The site on this Sphingomonadales phosphatase poses a mixed chemical problem. Built largely from loops, it sets aromatic rings and prolines among acidic and basic side chains, so a binder must cover nonpolar surface without stranding polar groups away from water. The binder here is a nanobody. Every structure and binding outcome below is a computational prediction, not a measurement.

Target sequence: MDGPDPRGIHAWQRIDESMTTSGSLVDADLEEVAALGTRHVIDLAPRQHELSLKDEGEKLKLLGIGYTLIEVPFNKPTEQHYLCFVAALEQAPRPVHLHCVYNFRVSAFLYRYHIECGMDAREAHAIMREHWSPENSDHPAAQPWKAFIERTSQAHQLRSTG

Starting nanobody: QVQLVESGGGLVQAGGSLRLSCTASGRTFGLIITAWFRQAPGKERDRVSAIELYEGYTWYHDSVKGRFTISRDNAKNTVYLQMNSLKPEDTAVYYCAAEDYWSGAESGGYDYWGQGTQVTVSS

The two are predicted to dock like this:
Amino acid sequence: MDGPDPRGIHAWQRIDESMTTSGSLVDADLEEVAALGTRHVIDLAPRQHELSLKDEGEKLKLLGIGYTLIEVPFNKPTEQHYLCFVAALEQAPRPVHLHCVYNFRVSAFLYRYHIECGMDAREAHAIMREHWSPENSDHPAAQPWKAFIERTSQAHQLRSTG
Amino acid sequence: QVQLVESGGGLVQAGGSLRLSCTASGRTFGLIITAWFRQAPGKERDRVSAIELYEGYTWYHDSVKGRFTISRDNAKNTVYLQMNSLKPEDTAVYYCAAEDYWSGAESGGYDYWGQGTQVTVSS
């Protein structure tokens, strides 16, 4: 991934040389995301969210960037949402950018993914808590996320027990 | 860079109602959660209710469920707390507080606080 981190993209985080995360994007952000060499965007925010960028997928396509939408209602993250996220993330060309509204959904989803990929728990937690800590969150609908981040996926369970 | 101003406090008889307002000014784009806290003399400050400003999720302390309603008017940068069936135990200074997504704070919590408004419920 080429170039410095953007200064104006909400809740920006560089995970590594191939993966970045953020909150919602605006029109001015798309050129910066493209300039980093980003090949694909995975968006976990509901399309009707007030902060969602209109026609985001079409705008990204004009920049040569793929787009996957997995709408996660904040009060009800599900195992199916997570399994779709893992599939999309593993199939996406790199560099990949992940975003939602506040980088809360993405931070929690990525925490589970990092744990299931064998990342040290302290490191995975440090990455997540840069933008969100479900355990300490004041978000009115945070409660389901405390259990969500501790689950192990069915696909991971099958691989781990095999 | 954000200022919060509460209004609507006062003296009311038990069983009565008040509506508190919290109006935000300045760089309000980054505000994501607004909450009402209250503090009675000699007591800890307690969170009474909270609202997430864009999807509208709400939370209420058990002591106020069914009596208090939090709502928002984003066009006016204002959050309301409708307090019905007031009891003497609701007497406190009420503060609004807001969480800022842009603050750079590493931990959660409320970045901005209002000056407080007194609510007094007489028996």

Residues are numbered sequentially along each chain, not by an antibody scheme. Changes are always in the binder, whose variable loops are CDR1, CDR2 and CDR3. Each candidate is made from and compared with the reference, the best design so far, beginning with the starting nanobody.

## Candidate 1: E55A

Binder Glu55, in CDR2, rests against target His49 and forms a salt bridge with target Arg105. With alanine there, computed binding goes down sharply, and no reliable bound arrangement emerges. Alanine has neither the charge nor the reach to pair with the arginine, which probably explains the loss.

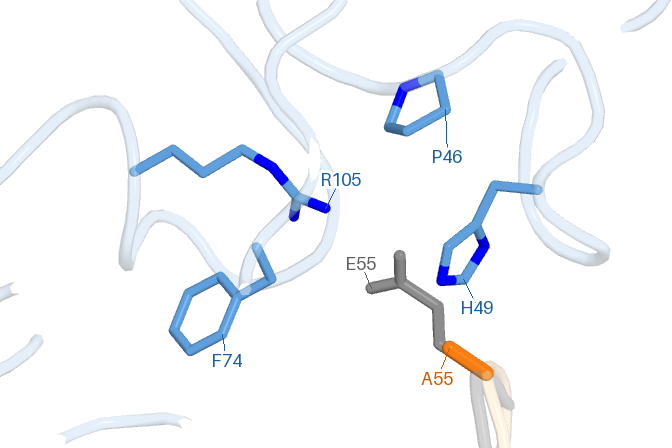
E55A laid onto the reference pose, with the old side chain gray, the new one orange, and target residues including His49 and Arg105 blue. Each close-up shows one of several predicted models, with close polar atoms joined by dashes; the description keeps to bonds found in a majority of the models.

## Candidate 2: Y57F

In CDR2, Tyr57 lies against target Phe74, Asn75, His139 and Ala141 and hydrogen-bonds to the Phe74 backbone. Removing its hydroxyl leaves predicted binding about level, and the reference stands. Phenylalanine gives up the hydrogen bond and the His139 contact but keeps the rest, suggesting that the ring matters more than the hydroxyl.

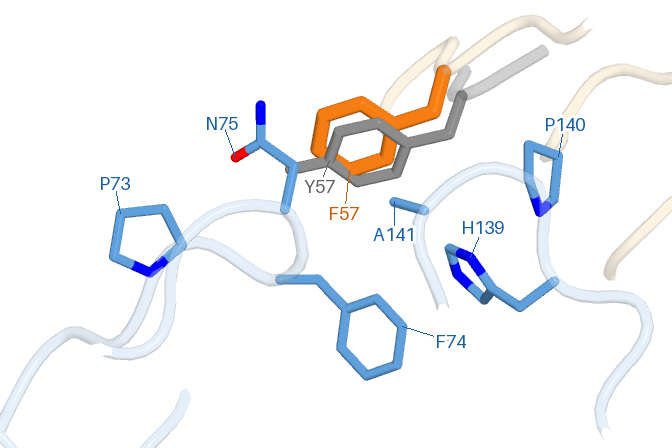
Y57F beside target Phe74, Asn75, His139 and Ala141.

## Candidate 3: E52I/G109P

Glu52 of CDR2 hydrogen-bonds to target Tyr102 and sits against that ring, His139 and Pro140. Gly109 of CDR3 only grazes target Asp138. The pair brings a large predicted loss, and the nanobody cannot be placed with confidence. Isoleucine removes a polar partner and proline restricts the backbone, so either could be responsible.

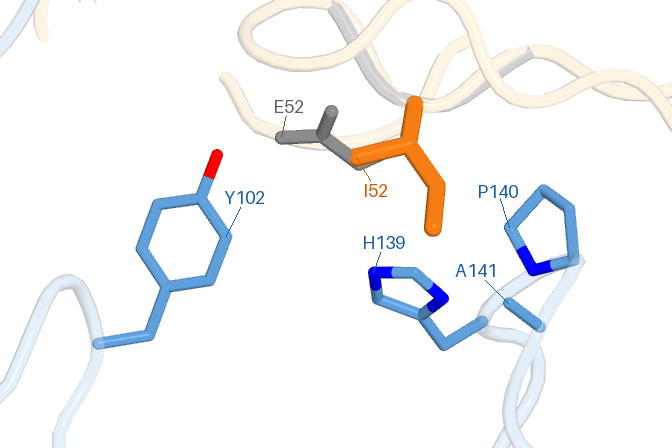
E52I laid onto the reference pose, near target Tyr102, His139 and Pro140.

## Candidate 4: Y57V/Y110N

Two binder rings are replaced: Tyr57, which covers the patch around target Phe74, and Tyr110 of CDR3, which leans on target Asp138. This candidate underperforms badly in silico, with no dependable pose to inspect. Smaller side chains plausibly leave surface uncovered, though the two effects cannot be separated.

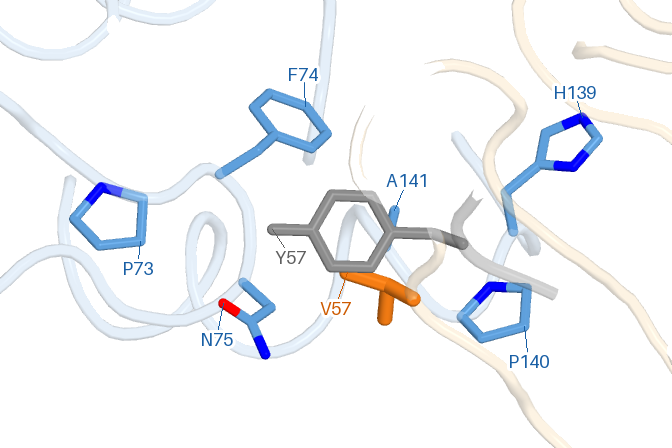
Y57V with target Phe74, Asn75, His139 and Ala141.

## Candidate 5: I33E

Ile33, in CDR1, contacts target His139 and Pro140. Glutamate here is computed to be strongly unfavorable, and the complex becomes too uncertain to read. A likely cost is burying a charge against those rings, close to the negative target Asp138.

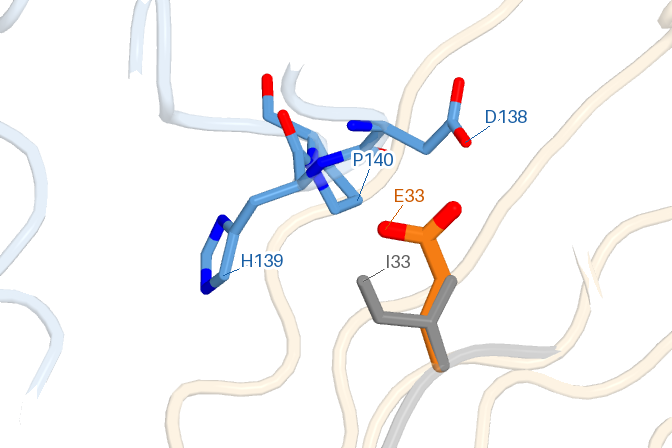
I33E laid onto the reference pose, facing target Asp138, His139 and Pro140.

## Candidate 6: W102Y/E106G

Within CDR3, Trp102 touches target His10, and Glu106 makes a salt bridge with target Arg129. The candidate outperforms the reference in silico, and both changes are carried forward. Binder Tyr102 still meets His10, while Gly106 loses the bridge and brushes target Phe104, His131, Trp132, Ser133 and Ser137. Glycine may let the loop settle closer, but neither change can be credited alone.

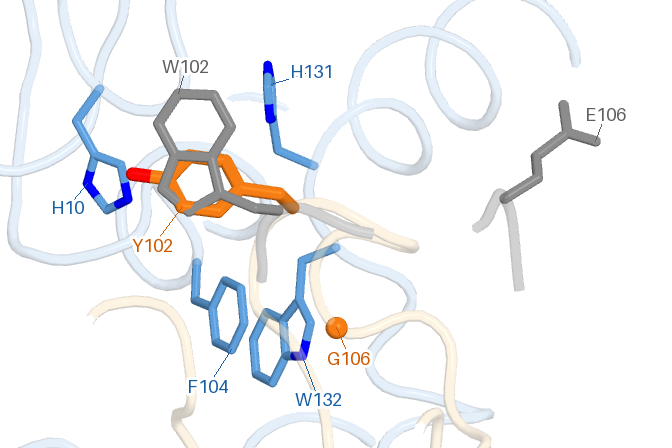
W102Y/E106G, with the old binder laid onto the new pose, near target His10, Phe104, His131 and Trp132.

## Candidate 7: E55D

This change shortens binder Glu55, the partner of target His49 and Arg105, by one methylene group. Computed binding goes down. Asp55 touches and hydrogen-bonds to His49 but makes no salt bridge with Arg105. Together with the alanine result, this suggests that the position needs reach as well as charge.

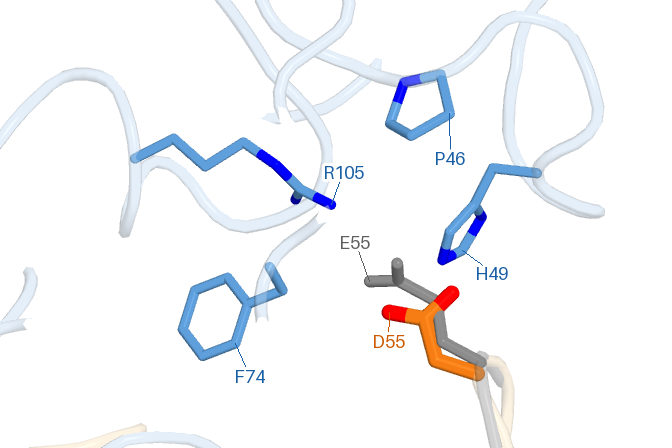
E55D alongside target His49 and Arg105.

## Candidate 8: A105S

Ala105 of CDR3 makes only glancing contact with target Phe104 and His131. Serine is computed to be roughly neutral and is not kept. It finds no consistent partner, as might be expected at the edge of an interface. Elsewhere, binder Tyr57 and Tyr110 gain hydrogen bonds to target Asn75 and Asp138 respectively, while binder Tyr54 leaves target Tyr102.

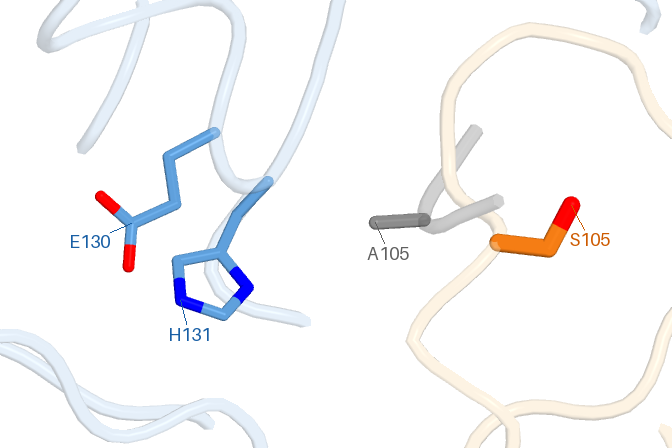
A105S near target Glu130 and His131.

## Candidate 9: Y54F

Tyr54, in CDR2, nestles among target His49, Glu50, Leu51 and Tyr102. Phenylalanine is predicted to strengthen binding, and this candidate becomes the reference.

The ring keeps all those contacts but His49, and its backbone now hydrogen-bonds to that of Glu50. The same glutamate gains a salt bridge from Arg72 and a hydrogen bond from Asn74, both in the binder's framework. Binder Ile33 reaches target Asp138, although binder Ile32 and Tyr102 loosen from target Phe104 and His10 respectively. Dropping the hydroxyl may let this face seat better against Glu50.

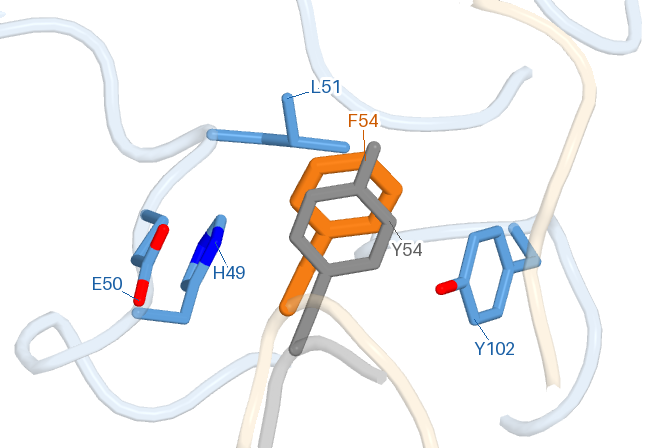
Y54F among target His49, Glu50, Leu51 and Tyr102.

## Candidate 10: I33R/Y102Q

Binder Ile33 now lies along target Asp138, His139 and Pro140, while binder Tyr102 only skims target His10. Changing both is predicted to weaken binding severely, and no convincing pose results. Arginine could in principle pair with Asp138 but may be too long and polar for this spot. The glutamine may also contribute.

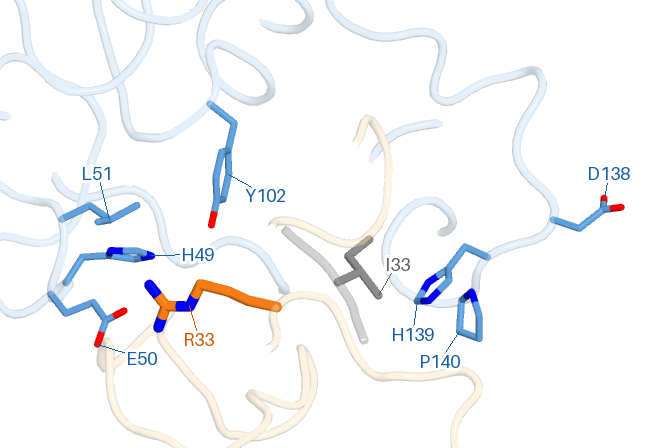
I33R with target residues including Glu50, Tyr102, Asp138, His139 and Pro140.

## Candidate 11: Y57D/E99Y

Binder Tyr57 spans target Phe74, Asn75, His139 and Ala141, and Glu99 of CDR3 sits near the like charge of target Asp138. The result is a large predicted loss. Asp57 hydrogen-bonds to Asn75 and rests only on Ala141, while Tyr99 hardly reaches target Phe104. Binder Phe54 also loses its backbone bond to target Glu50. A need for a ring at position 57 would fit candidates 2 and 4, though its removal is never tested alone.

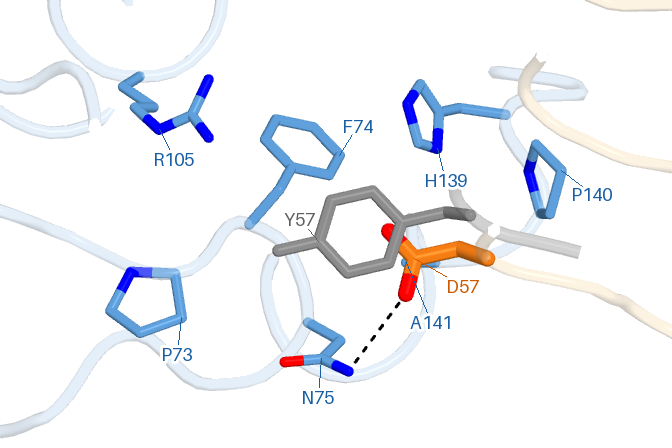
Y57D facing target Phe74, Asn75, His139 and Ala141.

## Candidate 12: E52D/Y110L

Binder Glu52, which meets target Tyr102, His139 and Pro140, is shortened, and binder Tyr110, against target Asp138, becomes leucine. Computed binding goes down steeply. The nanobody shifts, Asp52 retains only His139, and Leu110 still touches Asp138. Binder Phe54 loses both its backbone bond to target Glu50 and its contact with target Tyr102. One or both original residues may help set the overall orientation.

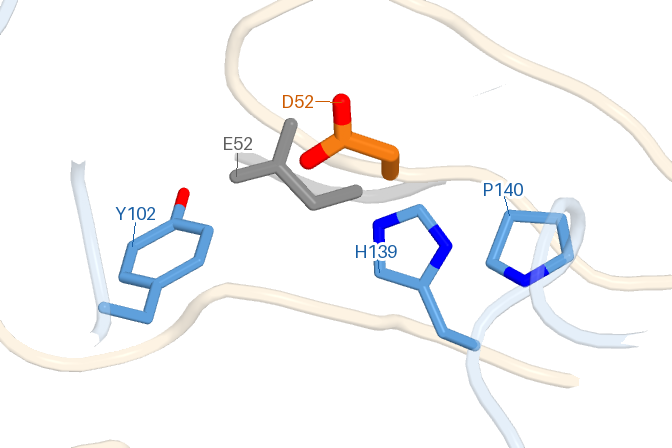
E52D next to target Tyr102, His139 and Pro140.

## Candidate 13: E99I

Isoleucine removes the negative charge that binder Glu99 holds near target Asp138. The candidate underperforms in silico. Ile99 scarcely meets Asp138, and although some contacts appear elsewhere, binder Glu52 stops packing against target Tyr102 and the backbone bond from binder Phe54 to target Glu50 disappears. Local contacts do not explain the loss, since relieving repulsion should help; the glutamate may instead support the loop's shape.

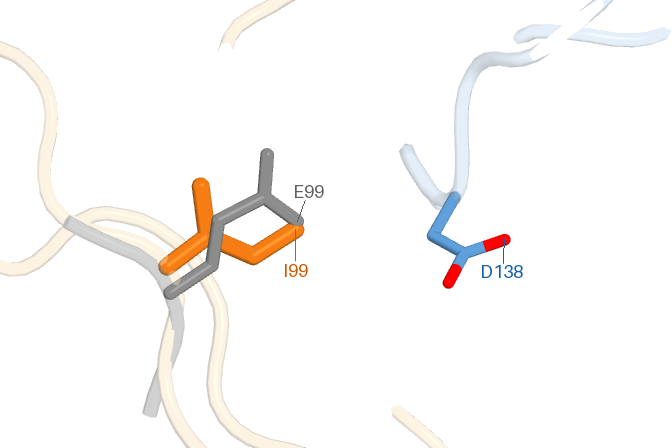
E99I beside target Asp138.

## Candidate 14: I33L

Binder Ile33, against target Asp138, His139 and Pro140, becomes its isomer leucine. The change is computed to be highly unfavorable. Leu33 keeps Asp138 and Pro140 but misses His139, and despite some new packing elsewhere, the backbone of binder Gly109 loses a hydrogen bond to Asp138. Hydrophobicity alone seems insufficient, and where the side chain branches probably matters.

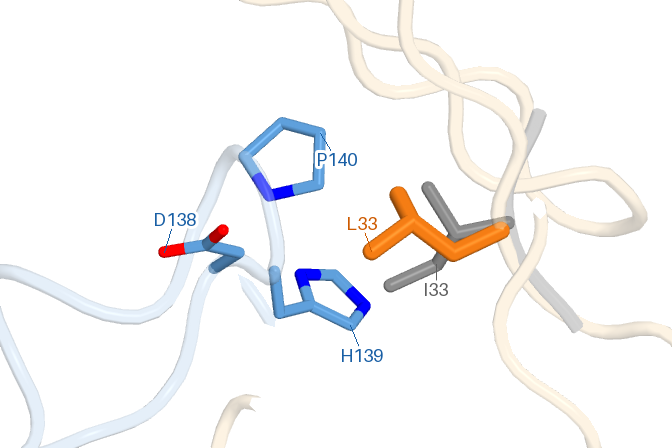
I33L against target Asp138, His139 and Pro140.

## Candidate 15: E52D/F54Y

Binder Glu52, hydrogen-bonded to target Tyr102, is shortened again, while binder Phe54, on target Glu50, Leu51 and Tyr102, reverts to tyrosine. A predicted loss follows. Asp52 hydrogen-bonds to target Tyr102 and His139, and Tyr54 keeps the backbone bond to Glu50 but no longer packs against it. Undoing candidate 9 could account for this result, so aspartate's own cost is uncertain.

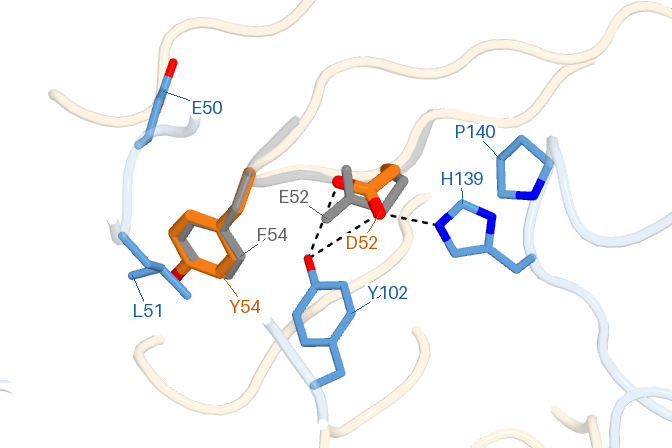
E52D/F54Y with target Glu50, Leu51, Tyr102, His139 and Pro140.

## Candidate 16: E99L/G108F

In CDR3, Glu99 lies near target Asp138, and Gly108 shares a backbone hydrogen bond with target Asn136. Replacing both is predicted to weaken binding greatly. Leu99 has no lasting target contact, and Phe108 leans on Asn136 without the hydrogen bond. As with the other replacements of Glu99, binder Phe54 loses its backbone bond to target Glu50. The bulky new ring may add to that disturbance.

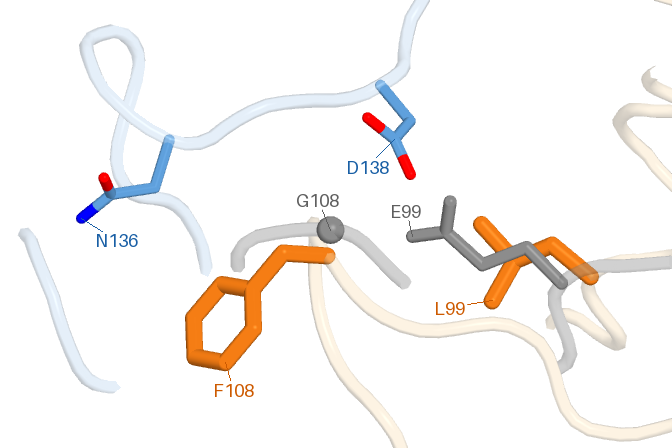
E99L/G108F near target Asn136 and Asp138.

## Candidate 17: G108S

Binder Gly108, bonded through its backbone to target Asn136, gains a small polar side chain. Computed binding is essentially unchanged, and the reference stays. Ser108 rests against Asn136 in place of the hydrogen bond, which suggests that this bond is replaceable, at least with a small residue.

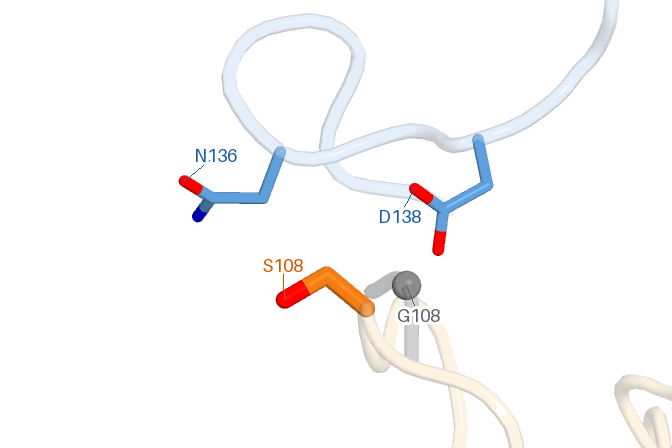
G108S alongside target Asn136 and Asp138.

## The resulting design

The best design overall is candidate 9, carrying Y54F/W102Y/E106G. It far outperforms the starting nanobody in silico, though its interface is predicted with only moderate confidence.

Final sequence: QVQLVESGGGLVQAGGSLRLSCTASGRTFGLIITAWFRQAPGKERDRVSAIELFEGYTWYHDSVKGRFTISRDNAKNTVYLQMNSLKPEDTAVYYCAAEDYYSGAGSGGYDYWGQGTQVTVSS

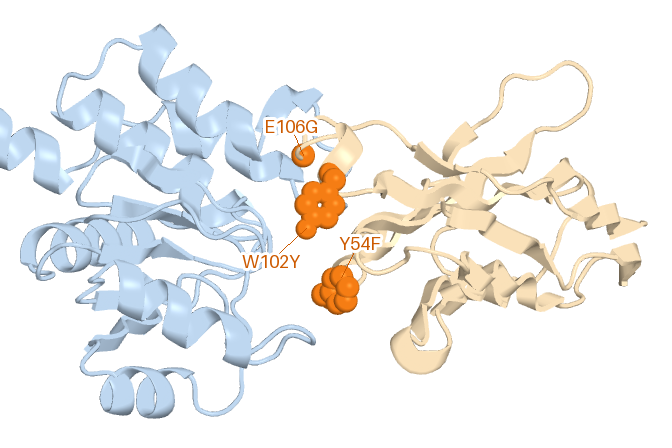
The whole final complex, with the target pale blue, the binder pale orange, and the side chains that differ from the start as orange spheres.

## What this target wants

The predictions favor a closely fitted CDR1 and CDR2. At binder position 33 they prefer isoleucine against target Asp138, His139 and Pro140. Position 55 calls for an acid long enough to reach target Arg105, and Glu52 offers a polar partner to target Tyr102, although it is never changed alone. Phenylalanine is preferred to tyrosine at 54, beside target Glu50 and Leu51, while either ring serves at 57, over target Phe74 and Asn75.

In CDR3, the predictions favor binder Tyr102 and Gly106 as a pair. The small binder residues from Gly106 to Gly109 hydrogen-bond to target Ser133, Asn136 and Asp138, mostly through their backbone. On either side, binder Tyr101 covers target His10, Ala11, Tyr102 and Phe104, and binder Tyr110 lies on target Asp138.

The computed results argue against charge or altered branching at binder position 33, shortening Glu55, and making Glu99 hydrophobic merely because it lies near another acid. They also caution against removing the rings at 57 and 110, or placing a bulky residue at 108 or proline at 109, though that evidence comes only from paired changes.